# Editing a nanobody against Npun_R3866

The target is the putative regulatory protein Npun_R3866 from Nostoc punctiforme.

Target sequence: MEIQLINIGFGNIVSANRVVAIVSPESAPIKRIITDARDRGQLIDATYGRRTRAVIITDSSHVILSAIQPETVANRFVISRDHQTVDN

Starting nanobody, numbered sequentially along the chain: QVQLVESGGGLVQAGGTLKLSCAASGSISSAANVAWYRQAPGKQRELVASINSDGSTDYADSVKGRFTISKDNAENTLYLRMNSLKPEDTAVYYCKATLMLSGEPYDYWGQGTQVTVSS

Predicted complex (target, then binder):
Amino acid sequence: MEIQLINIGFGNIVSANRVVAIVSPESAPIKRIITDARDRGQLIDATYGRRTRAVIITDSSHVILSAIQPETVANRFVISRDHQTVDN
Amino acid sequence: QVQLVESGGGLVQAGGTLKLSCAASGSISSAANVAWYRQAPGKQRELVASINSDGSTDYADSVKGRFTISKDNAENTLYLRMNSLKPEDTAVYYCKATLMLSGEPYDYWGQGTQVTVSS
Repeated sequence: MEIQLINIGFGNIVSANRVVAIVSPESAPIKRIITDARDRGQLIDATYGRRTRAVIITDSSHVILSAIQPETVANRFVISRDHQTVDN
Repeated sequence: QVQLVESGGGLVQAGGTLKLSCAASGSISSAANVAWYRQAPGKQRELVASINSDGSTDYADSVKGRFTISKDNAENTLYLRMNSLKPEDTAVYYCKATLMLSGEPYDYWGQGTQVTVSS
């Protein structure tokens, strides 16, 4: 019963357990991932016309675009504070 | 679950017009993406046109200026108006909707409707 829902802007949410990676849209390989997902029908644009800041890659091969920075999205993936206890 | 049923396909002469409809059994008003795809014999399925959640549209280069995608949220129906049809447009046309349900993406596909454009 630990489904974590992550806000990715404009009332959009994604389940944390579906996310494989959160990356910046700046590199050519990532831009190609976006184009390929659009062509196959698995691109979800959740930017509402704003600049894409984060590219969220899911385990269903869907690719989600967000206007929230990748670091901010990643910080929302903390499942439980109680599990982040190790000082090394 | 959402079921999608396409209609409006058929045989048409080159230069003709068709309007495809895709009736959804459930709400698609909040769909993350709705789209039309097509597949010609021996070819890969390709995107024809799509509507994103913000209402923005995308078209394949081969159909720009000739095809128009639209949706009616009150009737849960997606449309494709196809003008100036060419024999190259001959394909099975599929409706697709992508919904984000509780943060999870779900794709729903119709069974397809045949469009045949004779020269």

All structures and outcomes here are computed, not measured, with each effect coming from a comparison of predicted interfaces.

## 1. S53H

With S53H, would the binder hold the target more firmly? No, the prediction is less firmly. The binder's Ser53, in CDR2, hydrogen-bonds to the backbone of target Asp45. Histidine yields no reliable pose, perhaps because its ring is too bulky here.

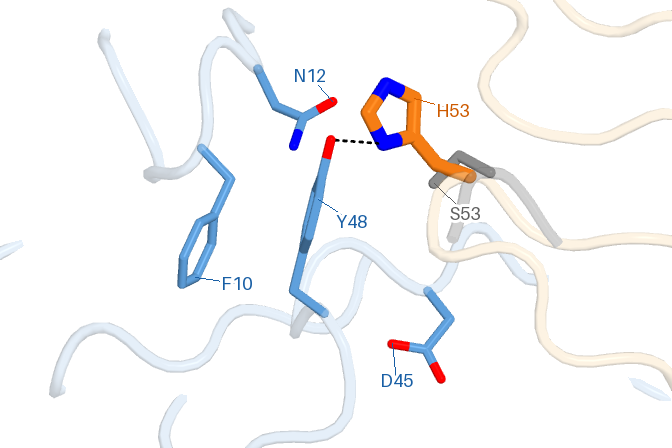
S53H near target Asp45 and Tyr48, with the old side chain gray, the new one orange and target residues blue. Each close-up shows one of several predicted models, with close polar atoms joined by dashes; a bond that most other predictions lack is treated as absent in the text.

## 2. P105L

Is P105L worth synthesizing for tighter binding? No, it is predicted to bind worse. Pro105, in the binder's CDR3, rests against target His62. Leucine is also nonpolar, but it lacks proline's backbone restraint, and the complex becomes uncertain.

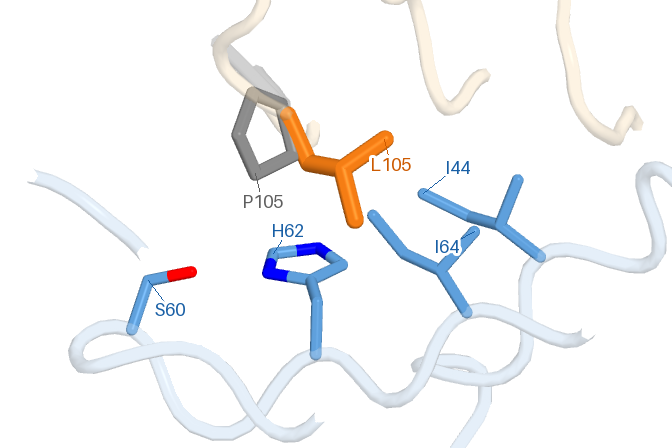
P105L overlaid on the earlier pose, near target Ile44, His62 and Ile64.

## 3. P105K

Does P105K reduce binding? Yes, predicted binding falls. Lysine replaces the compact ring against target His62 with a long, charged chain, which may suit the nearby target isoleucines poorly. No dependable pose emerges.

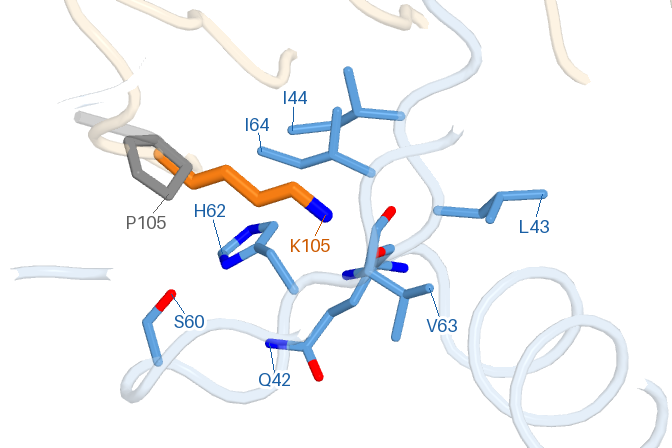
P105K overlaid on the earlier pose, near target Ile44, His62 and Ile64.

## 4. N52L and E104K

Would N52L with E104K give a firmer hold? No, the expected hold is weaker. The binder's Asn52, in CDR2, only grazes target Asp45, while its Glu104, in CDR3, forms a salt bridge with target Arg18. The variant cannot be placed reliably. Lysine might repel that arginine, but either edit could be responsible.

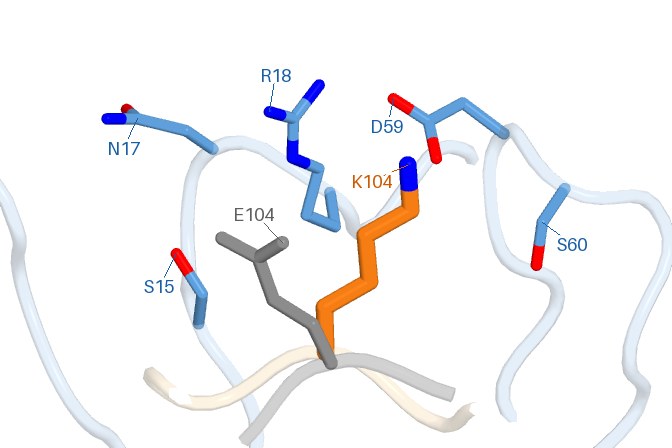
E104K near target Ser15, Arg18 and Asp59.

## 5. S102W

Is S102W worth making? No, modelled binding is worse. Ser102, in the binder's CDR3, just brushes target Leu5 and Ser15. With tryptophan the pose is uncertain, and such faint contacts do not explain the loss.

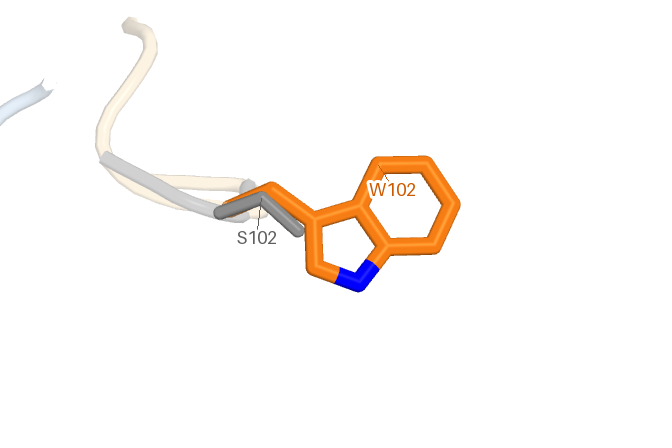
S102W, with no target residue close enough to be drawn.

## 6. D54Y

Does D54Y reduce binding? No, predicted binding rises greatly, and this becomes the best design so far. In the binder's CDR2, Asp54 lies against target Tyr48 and hydrogen-bonds to the target's Gly49 backbone. Tyr54 keeps both contacts, adds packing against target Asp45 and Gly49, and hydrogen-bonds to target Asp45 and Thr47.

A broad ring with a hydroxyl probably suits this loop, and removing a negative charge near target Asp45 may help. Elsewhere, binder Asp58 gains a salt bridge with target Arg38, while binder Glu104 loses its bridge with target Arg18.

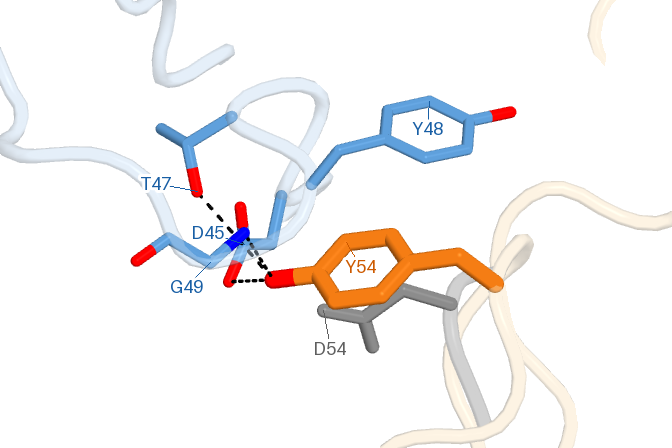
D54Y with target Asp45, Thr47, Tyr48 and Gly49.

## 7. A32M

With A32M added, would the binder hold more firmly? No, about as firmly as before in the prediction, so the edit is set aside. Ala32, in the binder's CDR1, touches target Ile44, and the longer methionine also reaches target Ala46. Binder Glu104 regains its salt bridge too, yet these extra contacts bring no clear benefit.

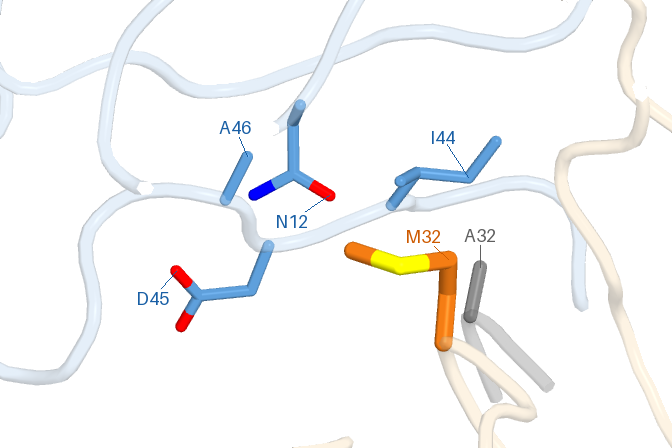
A32M with target Asn12, Ile44 and Ala46.

## 8. D58H

Is D58H worth synthesizing? Yes, likely so: predicted binding is far stronger, and the edit joins D54Y in the best design so far. The binder's Asp58, in CDR2, pairs with Arg38 on a target helix. His58 gives up that salt bridge, instead lying against the arginine and hydrogen-bonding to target Asp39. The binder's framework residue Leu47 also settles against target Arg40 and Gly41.

Histidine plausibly suits both oppositely charged neighbours, whereas aspartate attracts one and may repel the other.

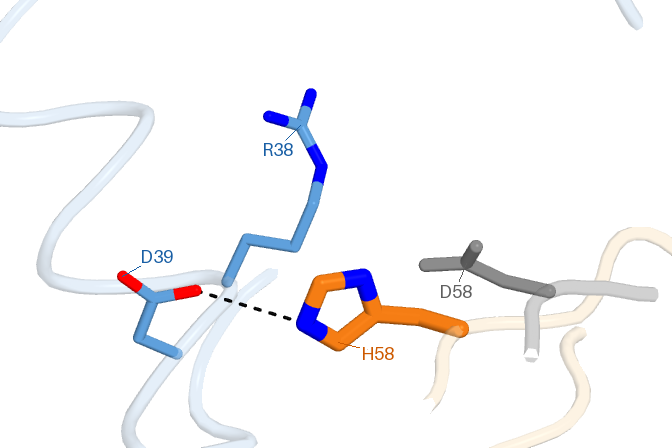
D58H with target Arg38 and Asp39.

## 9. A32V and T98A

Do A32V and T98A together reduce binding? Yes, the computed drop is large. Binder Ala32 and CDR3 residue Thr98 both touch target Ile44. Val32 keeps its contact, but the shorter Ala98 makes no lasting one. The framework shifts too, with binder Tyr37 and Leu47 trading contacts at target Arg40 for target Arg38. Lost cover over the target's Ile44 may matter, though the two effects cannot be separated.

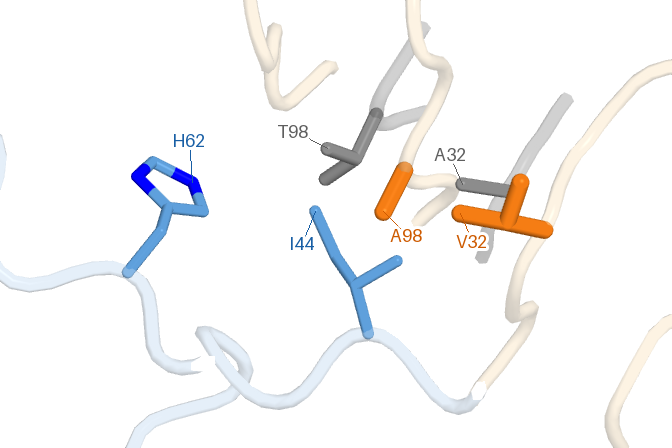
A32V and T98A with target Ile44 and His62.

## 10. M100P

Would M100P give a firmer hold? No, a far weaker one is predicted. In the best design so far, the binder's Met100, in CDR3, only lightly touches target Ile13, Ile44 and Ile64. Proline leaves no trustworthy pose. Since those contacts are slight, its rigid backbone and missing amide hydrogen may be disturbing the binder's loop.

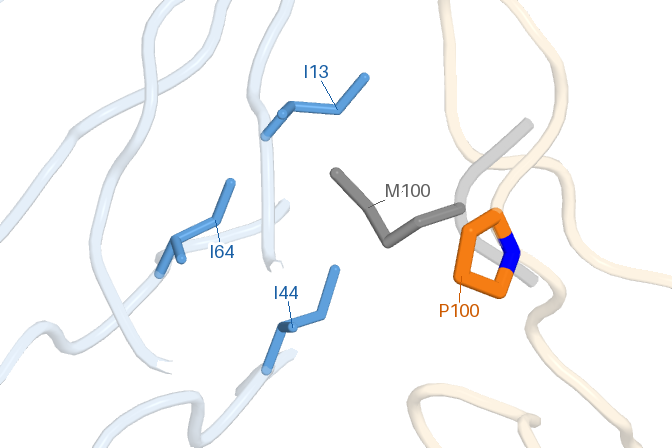
M100P overlaid on the earlier pose, near target Ile13, Ile44 and Ile64.

## 11. A32M and P105I

Is A32M with P105I worth making? Yes, likely so: predicted binding improves, and both edits enter the best design so far. Binder Met32 extends alanine's contact with target Ile44 to target Asn12 and Ala46. Binder Ile105 keeps proline's contact with target His62 and adds target Ile44 and Thr58. Binder Met100 now also nestles against target Ile64.

Together they cover more of the target's largely nonpolar strand surface. A32M alone made little difference earlier, which hints at a role for Ile105, but P105I is not tested by itself. Leucine's earlier loss at this position suggests that shape matters, although that edit was made in the starting design.

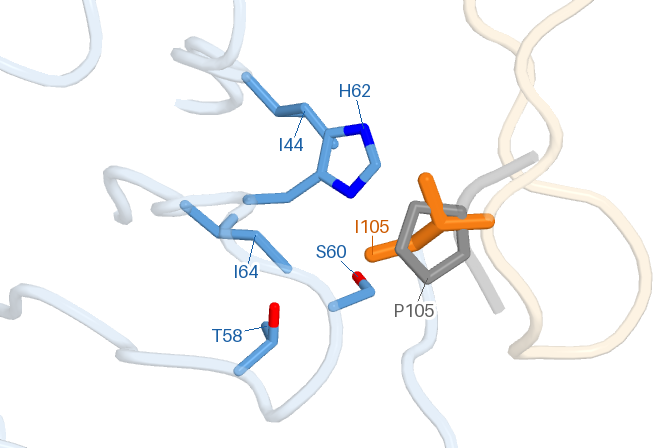
P105I with target Ile44, Thr58, His62 and Ile64.

## 12. H58I and G103Q

Do H58I and G103Q reduce binding? Yes, predicted binding falls sharply. Isoleucine cannot reproduce the side-chain hydrogen bond from binder His58 to target Asp39. Glutamine adds bulk where the binder's Gly103, in CDR3, makes a backbone-to-backbone hydrogen bond with target Ser15. The pose becomes unreliable, and neither edit can be singled out.

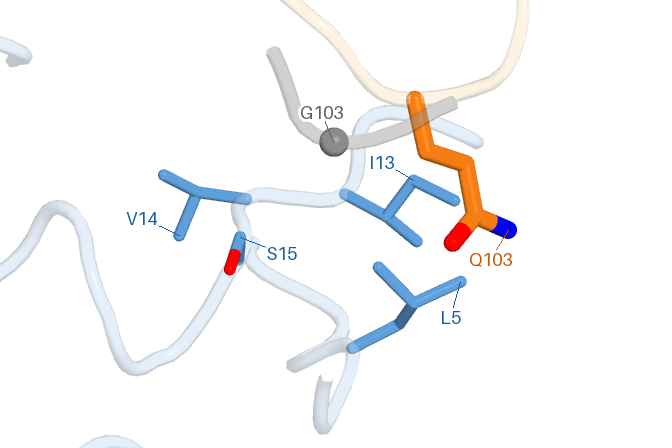
G103Q overlaid on the earlier pose, near target Leu5, Val14 and Ser15.

## 13. G103T

With G103T alone, would the binder hold more firmly? No, the modelled hold is much weaker. Binder Gly103 bonds to target Ser15 through its backbone, which threonine could in principle do too, yet no convincing pose appears. Approaching this target strand may require glycine's small size or flexibility.

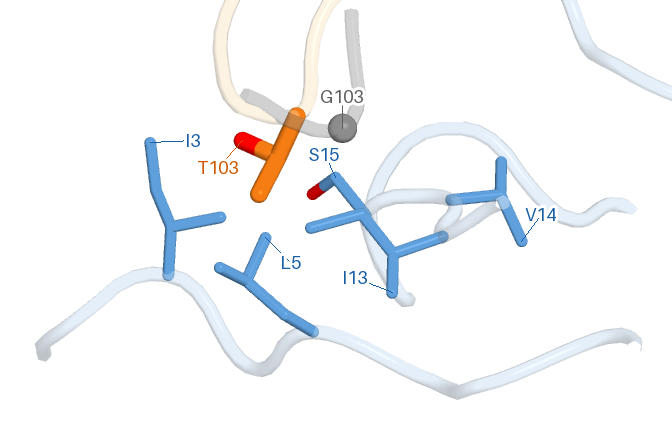
G103T overlaid on the earlier pose, near target Leu5, Val14 and Ser15.

## 14. S53D

Is S53D worth synthesizing? No, it is expected to bind far worse. Binder Ser53 now only skims target Tyr48, but aspartate still leaves the complex uncertain. Its charge may be unwelcome near target Asp45. Given the histidine result, this position may simply favor a small, neutral residue.

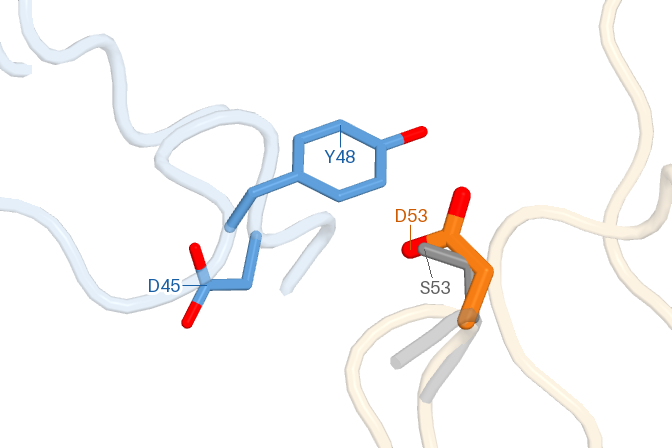
S53D overlaid on the earlier pose, near target Asp45 and Tyr48.

## 15. K96H

Does K96H reduce binding? Yes, in the prediction it does. The binder's Lys96, in CDR3, hydrogen-bonds to the backbone of target Gly41, whereas His96 merely rests against that residue. Binder Tyr37 and Ser53 gain contacts, but binder Leu47 leaves target Arg40 and Gly41, and binder His58 loses its bond to target Asp39. Lysine's long reach probably helps seat this side of the interface.

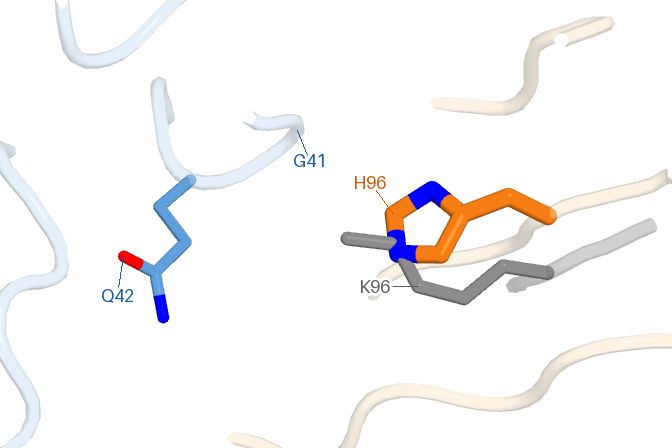
K96H with target Gly41 and Gln42.

## 16. I105N

Would I105N give a firmer hold? No, the computed hold is far weaker. Binder Ile105 fits against target Ile44, Thr58 and His62, and asparagine gives no dependable pose. A polar amide is probably a poor substitute on this partly nonpolar surface.

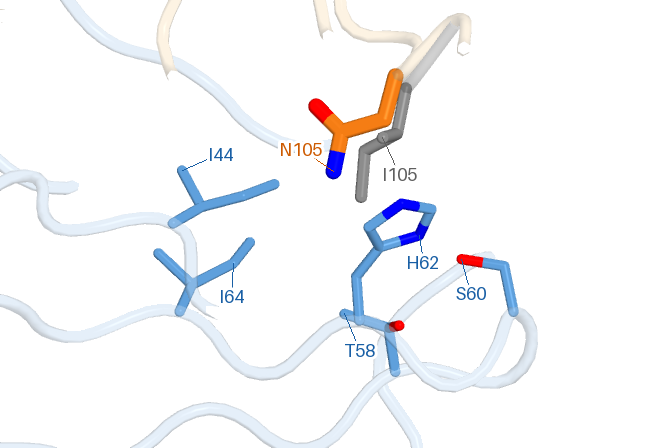
I105N overlaid on the earlier pose, near target Ile44, Thr58 and His62.

## 17. I105Y

Is I105Y worth making? No, predicted binding is much worse. Like isoleucine, binder Tyr105 touches target Ile44 and His62. It gives up target Thr58, reaches target Val14 and Ile64, and hydrogen-bonds to the target's Ile13 backbone.

Binder Tyr54 gains a bond to target Thr47, but binder Met32 loses target Ala46, and binder Leu47 loses target Arg40 and Gly41. The large ring may win local contacts at the expense of the overall fit.

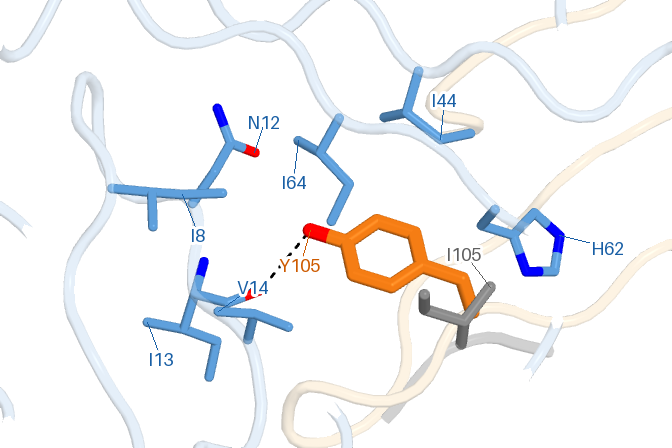
I105Y with target Ile13, Val14, Ile44, His62 and Ile64.

## 18. H58F

Does H58F reduce binding? Yes, the predicted loss is large. Phenylalanine keeps a flat ring but lacks the nitrogens that let binder His58 hydrogen-bond to target Asp39 while lying against target Arg38. No reliable pose results, suggesting that a ring alone is not enough.

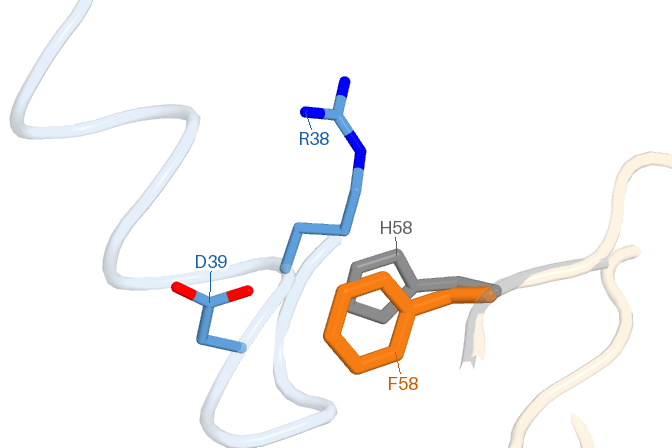
H58F overlaid on the earlier pose, near target Arg38 and Asp39.

## What the target wants from a binder

The best design overall carries A32M, D54Y, D58H and P105I. It has a confidently modelled interface and is predicted to bind far better than the starting nanobody.

Final sequence: QVQLVESGGGLVQAGGTLKLSCAASGSISSAMNVAWYRQAPGKQRELVASINSYGSTHYADSVKGRFTISKDNAENTLYLRMNSLKPEDTAVYYCKATLMLSGEIYDYWGQGTQVTVSS

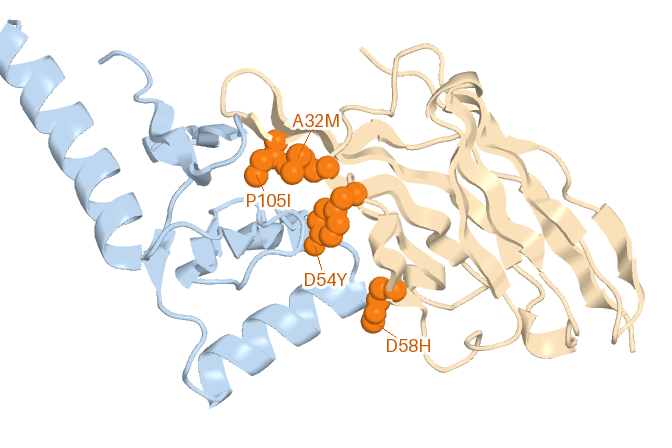
The final complex, with the target pale blue, the binder pale orange and side chains that differ from the start shown as orange spheres.

The predictions favor polar rings at two CDR2 positions. Binder Tyr54 both packs and hydrogen-bonds along the target's Asp45 to Gly49 stretch, and binder His58 engages target Arg38 and Asp39. Nearby, binder Tyr37, Leu47 and Lys96 hold the region around target Arg40 and Gly41, with lysine preferred over histidine.

Over target Ile44 and its neighbours, the predictions favor close, mostly nonpolar packing from binder Met32, Thr98, Met100 and Ile105. Position 105 appears to suit a compact, branched isoleucine, as leucine, lysine, asparagine and tyrosine each lose ground. At the edges, binder Glu104 pairs with target Arg18, and binder Asp107 hydrogen-bonds to target His62.

The predictions also favor keeping binder Ser53, Ser102 and Gly103 small, and avoiding proline at binder position 100 and purely nonpolar side chains at 58. An added contact or salt bridge appears to help only when the rest of the interface stays well seated.